Client: The target is a DUF7693 domain-containing protein, with this sequence: MTHRRSPNARDVYQCLRNVALGVHHLEVAARRDGGLIDVGIQGWQLTLALDTEGLAHCVRCQAPDGEQAGLEHWQRYGTNPADLLSLWERTQLERLLAP

The starting binder is: SSPVARLVRRLFRKLGVKDYSEESFKEMESVLSESVEKMQKQAAAGDTSLISEFGAVEKALINGEDVGGIPISEENKKLIQKFVDAVKKVKALQ

Modelled complex:
């Protein structure tokens, strides 16, 4: 299969869900100013935004096939990948993202 | 404010809860605090069933769907029922 498309919010959510459930390992690649954290997950690269309320949203991603998406793409459908997380998936991810 | 208080505020936002008493907020905070503690203990033992089962119940409640058909393991039933009851209580006040 060589037909590629930009990742939608559900694709990125499934990636994050697998980390929360312990199926995949999350590796922190960088912690940047403004609460941004770059992470790698099974060939995915994500930039996550944390604020004083915790994990706020996913800013951008790159899928293992190289396709990218970000806030502009996901706003078209009205939902960010982080909005699809349950409280519990979010809580576990925030624990894993903590320094 | 506490990390659990933030979770309660986020839950209420997702549920559309606009008016709540201090008592109902504290009750939900207590349920979520117990839930987080149990989730962390289970996860440390390699068990993510509470994350999965609670997540399904939370999403059904947010979407106004029936929770009765969701499979819940015996060890999680009491806590999940507390959560369901607390959600129903705050929604009844709307």

Consultant: All structures and binding outcomes here are computed predictions, not experimental measurements.

Client: How does the binder mutant S35F fare against the target compared with the starting design?

Consultant: It is predicted to fare worse. S35, on the binder's second helix, rests against target W88. With phenylalanine there, the binder has no reliably modelled placement, so the contacts cannot explain the loss. The starting design stays.

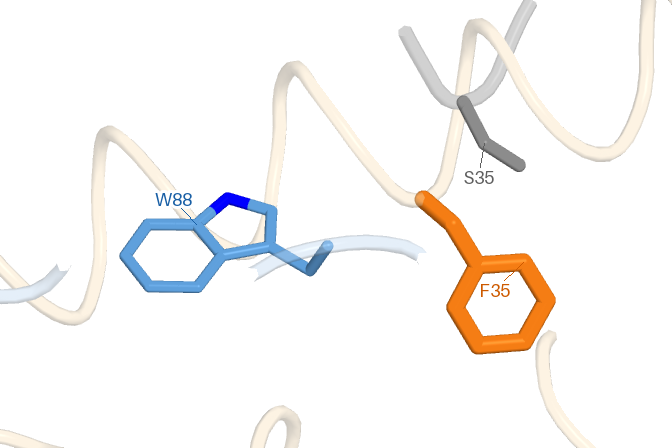
Binder mutation S35F beside target W88, with the old side chain in gray, the new one in orange and the target in blue. The close-ups each come from a single predicted structure, whose polar contacts are dashed; only those that persist from model to model count as bonds in the text.

Client: How would V36F change the interaction?

Consultant: It would strengthen predicted binding greatly, making this the best design so far. On the second helix, valine reaches only target T91, whereas phenylalanine lies against L87, W88 and T91. The larger ring probably covers this mostly nonpolar patch better, outweighing the loss of binder K14's hydrogen bond to the target L85 backbone and of binder L32 and S35's contacts with W88.

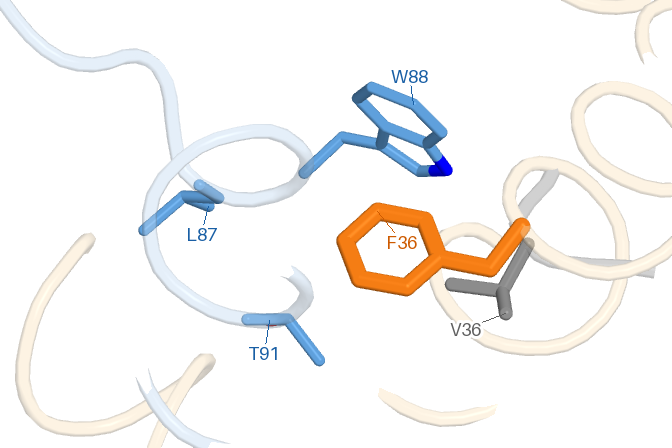
V36F with target L87, W88 and T91, the old binder laid onto the new pose.

Client: True or false: adding Q40D+S52D would outperform the best design so far.

Consultant: True, it is predicted to, and both mutations carry forward. Binder Q40 only grazes target Q92, while D40 hydrogen-bonds to target W88. On the third helix, S52's faint contact with target R17 becomes a salt bridge from D52. Binder A43 and T48 also settle against target W88 and L21, respectively, though binder K59 loses a hydrogen bond to target Y13. Aspartate suits both an indole NH and a positive arginine, but neither mutation can be credited alone.

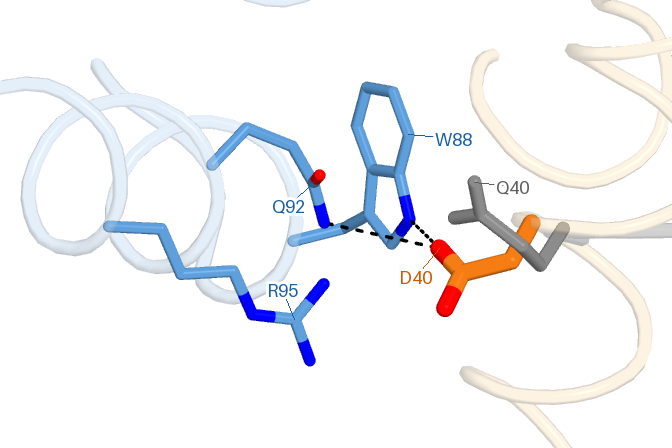
Q40D with target W88, Q92 and R95.

Client: Compared with the best design so far, does R10M improve binding?

Consultant: No, predicted binding is on a par, so R10 stays. This first-helix arginine leans on target L87 and R90, placing two positive charges close together. Methionine keeps both contacts without the charge, which suggests that the repulsion costs little.

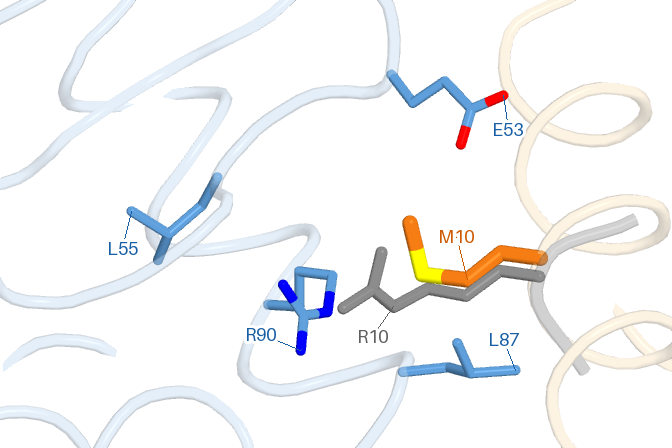
R10M with target E53, L55, L87 and R90.

Client: How does L32P+F36T fare?

Consultant: Far worse in the predictions, and it is dropped. Binder position 32 has no stable target contact before or after. At 36, threonine gives up the ring's packing against target L87, W88 and T91, and only brushes W88, Q92 and R95. Proline may also disturb the second helix, but the two effects cannot be separated here.

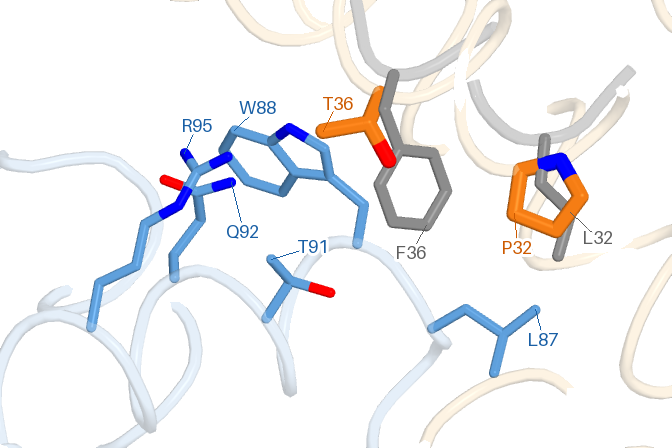
L32P+F36T with target L87, W88, T91, Q92 and R95.

Client: What would I51K do to the interaction?

Consultant: It would weaken modelled binding sharply, so I51 stays. This third-helix isoleucine sits against target W88. Lysine still reaches W88, and target L21 too, but brings a positive charge near target R17. Binder D52 loses its salt bridge to R17, and binder T48 its contact with L21. A positive side chain seems poorly suited to a nonpolar site bordered by arginine.

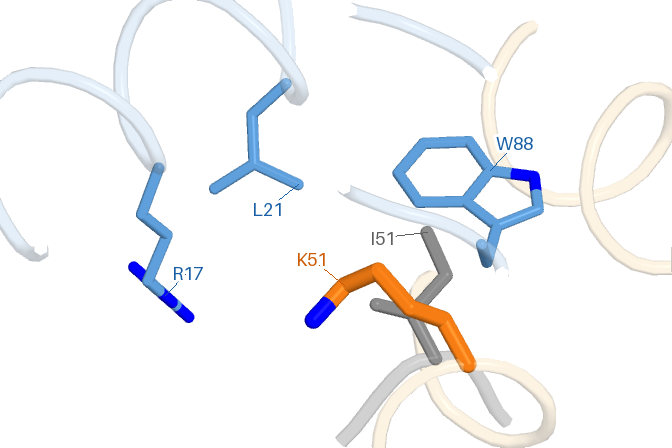
I51K with target R17, L21 and W88.

Client: True or false: I51V would beat the best design so far.

Consultant: False, the two are predicted to tie, and isoleucine is kept. Valine is also branched and nonpolar, and it holds the same contact with target W88. The site apparently tolerates one carbon fewer when the chemistry is preserved.

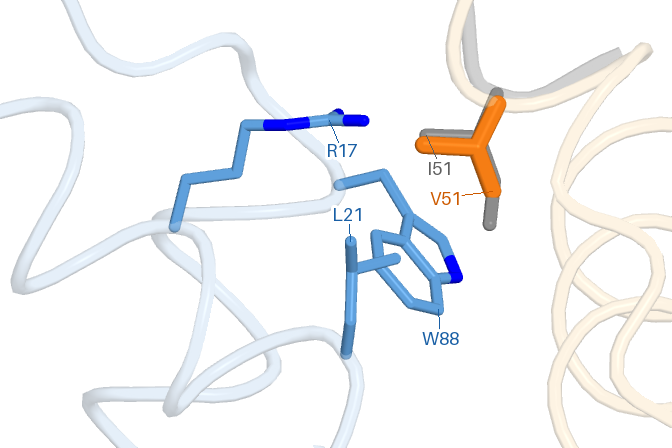
I51V with target R17, L21 and W88.

Client: Does E58I improve binding over the best design so far?

Consultant: No, predicted binding declines, so E58 stays. From the third helix, glutamate lies against target S86 and L87 and hydrogen-bonds to the L87 backbone. Isoleucine cannot make that bond and merely skims target W88. The binder shifts, its P3 meeting target E94 and R95 while its L11 and F36 leave L87. The glutamate may therefore help hold the binder in position.

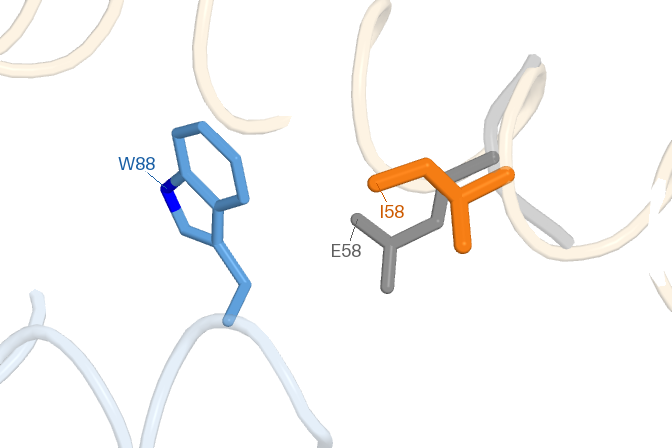
E58I with target W88, the old binder laid onto the new pose.

Client: How does R6N+M39D compare with the best design so far?

Consultant: It is predicted to fare far worse and is set aside. On the first helix, R6's salt bridge with target E94 gives way to a simple contact between N6 and target E53. On the second, D39 still touches target W88, as methionine does, but puts a charge against the ring. The binder shifts, with F36 losing target L87 and D40 its hydrogen bond to W88. Either mutation, or both, could be responsible.

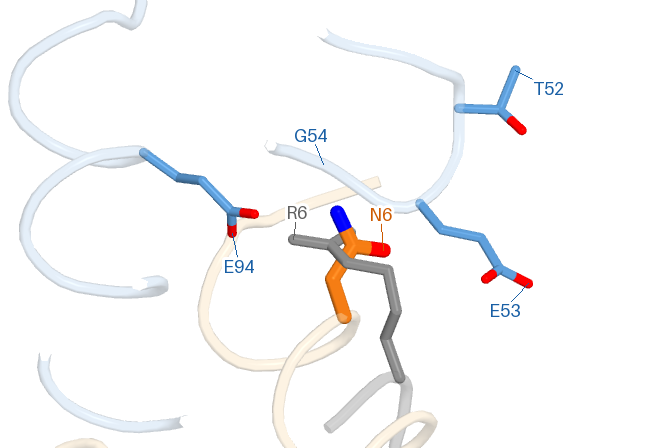
R6N with target T52, E53, G54 and E94.

Client: How would D40N change the interaction?

Consultant: It likely wouldn't change predicted binding, and D40 remains. Asparagine hydrogen-bonds to target W88 just as aspartate does. This suggests that a short hydrogen-bond acceptor is enough here, with or without a negative charge.

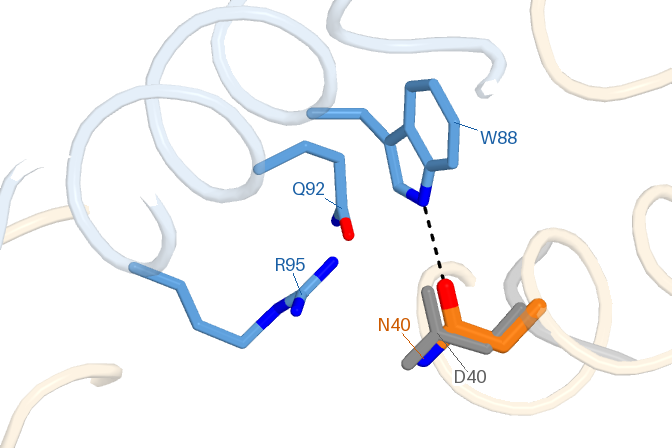
D40N with target W88, Q92 and R95.

Client: True or false: R10D would outperform the best design so far.

Consultant: False, a tie is expected, so R10 is retained. Aspartate keeps the contact with target L87 and replaces the like-charge pairing with a salt bridge to target R90. That looks favorable, yet positive, neutral and negative side chains all fare alike here, perhaps because surrounding water screens the charges.

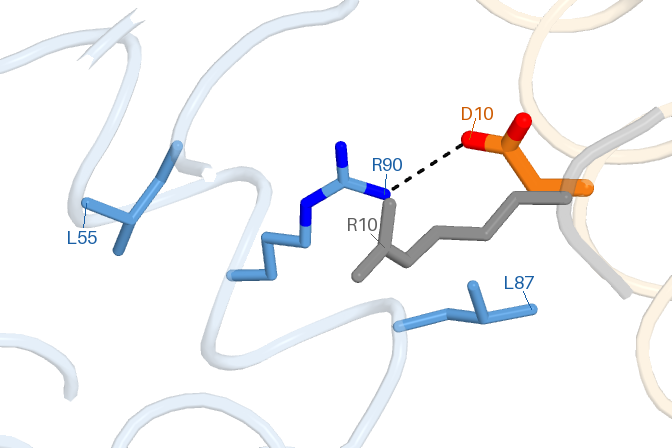
R10D with target L55, L87 and R90.

Client: Is binding improved in the F36P mutant?

Consultant: No, computed binding falls steeply, and F36 stays. Phenylalanine spans target L87, W88 and T91, whereas proline only grazes W88 and R95. Binder A43 also loses its contact with W88. Losing the ring probably uncovers the nonpolar patch, and proline, which lacks a backbone NH, may distort the helix as well.

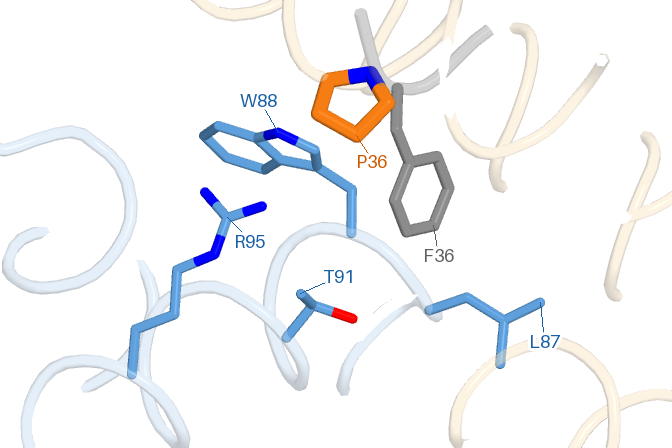
F36P with target L87, W88, T91 and R95.

Client: How does L7A fare against the target?

Consultant: It is predicted to fare better and becomes the best design so far. Leucine and alanine at this first-helix position both make only glancing contact with target L87 and T91, so the local contacts don't explain the gain. Binder R9 does acquire a salt bridge with target E53, which may contribute.

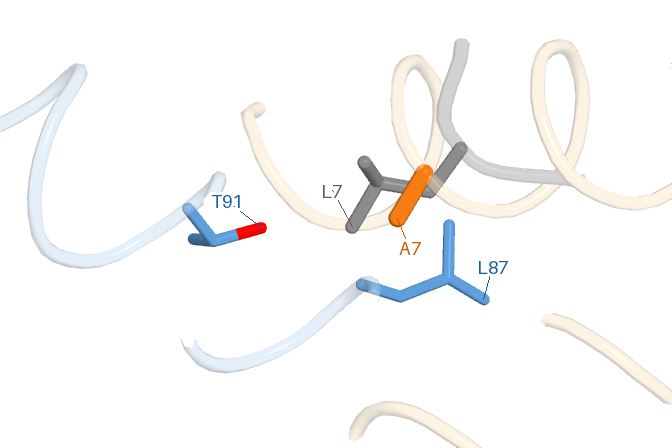
L7A with target L87 and T91.

Client: What effect would M39A have on the interaction?

Consultant: Probably none, by the predictions, so M39 is kept. Alanine still rests against target W88, and binder K59 gains a hydrogen bond to the target L84 backbone. Methionine's length seems unnecessary for this contact.

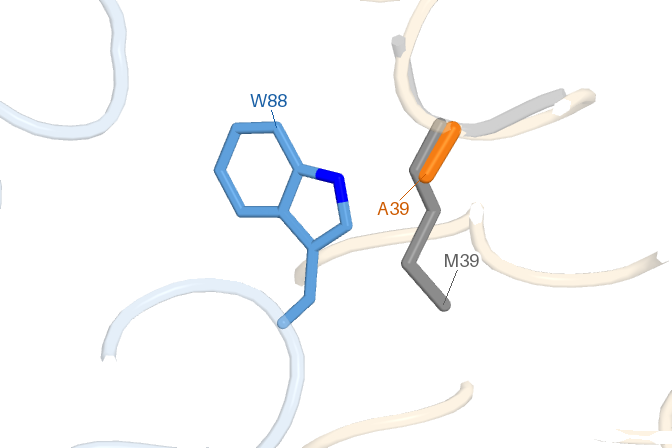
M39A with target W88.

Client: True or false: R6N+E58V would bind better than the best design so far.

Consultant: False, it is predicted to underperform, and neither mutation is kept. Binder R6 touches target E53 and forms a salt bridge with E94, while N6 has no lasting contact. Binder V58 still meets target L87 but lacks glutamate's backbone hydrogen bond and its contact with S86. The bridge from binder R9 to E53 also goes. These lost polar links plausibly explain the decline, though each mutation's share is unknown.

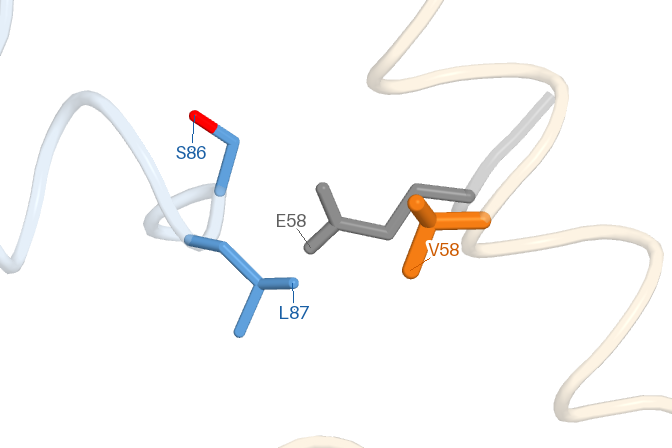
E58V with target S86 and L87.

Client: Compared with the best design so far, does T48Y+P71E improve binding?

Consultant: No, modelled binding is about level, and the pair is not carried forward. On the third helix, tyrosine lies against target L21 as threonine does, finding no new partner despite its size. Binder position 71 is in a loop and makes no consistent target contact with either residue.

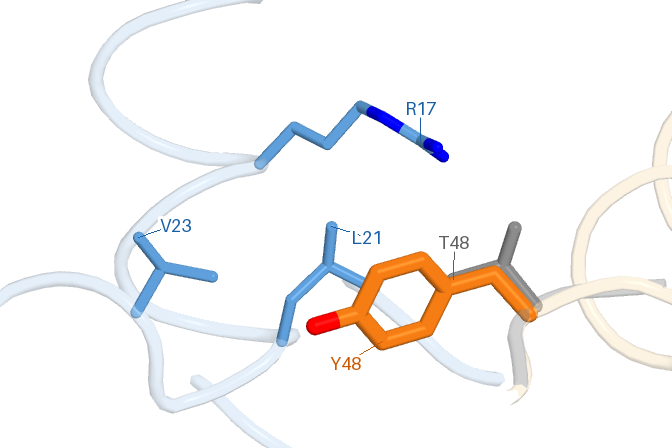
T48Y with target R17, L21 and V23.

Client: How does A7M fare?

Consultant: About equally in the predictions, so A7 stays. Alanine hardly reaches target L87 and T91, while methionine lies against both and against R90. The added contact brings no clear benefit. Since a long side chain matches alanine, small size alone cannot explain alanine's advantage over leucine.

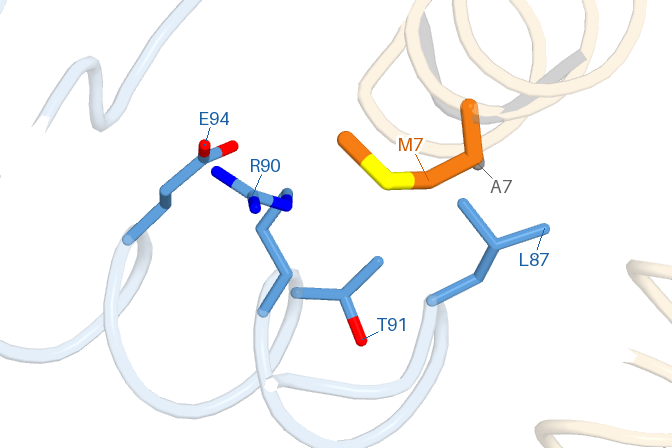
A7M with target L87, R90, T91 and E94.

Client: Which design is best overall?

Consultant: The one carrying L7A+V36F+Q40D+S52D. It is predicted to bind far better than the start, and its interface is modelled with confidence. Its sequence is: SSPVARAVRRLFRKLGVKDYSEESFKEMESVLSESFEKMDKQAAAGDTSLIDEFGAVEKALINGEDVGGIPISEENKKLIQKFVDAVKKVKALQ

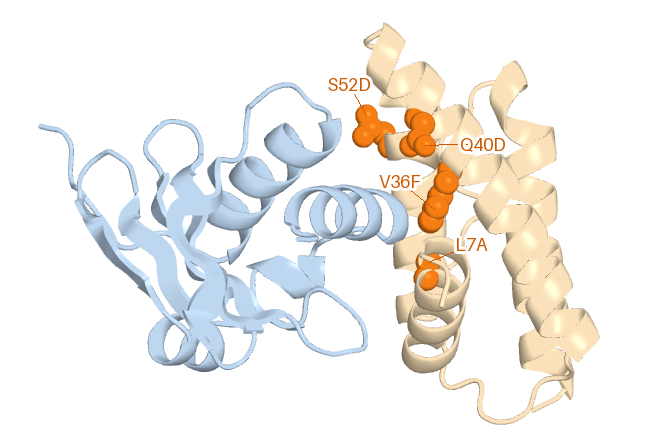
The whole final complex, with the target in pale blue, the binder in pale orange and the side chains that differ from the start as orange spheres.

Client: What does this target want from a binder?

Consultant: The predictions favor nonpolar cover over target L87, W88 and T91, above all from phenylalanine at binder position 36. Binder L11 adds contact with L87, while binder positions 39, 43 and 51 surround W88. Methionine or alanine serves at 39, and isoleucine or valine at 51.

Around that core, they favor glutamate at binder 58, bonding to the target L87 backbone. Aspartate or asparagine at 40 bonds to target W88, and aspartate at 52 pairs with target R17, although the benefit of those two positions is seen only jointly. Binder arginines 6 and 9 pair with target E94 and E53. Alanine or methionine is preferred to leucine at binder 7, while charge at 10 makes little difference.

The predictions argue against phenylalanine at binder 35, proline at 36, lysine at 51 and a nonpolar replacement at 58. Proline at 32, threonine at 36, aspartate at 39 and asparagine at 6 also warrant caution, though each appears only alongside another mutation.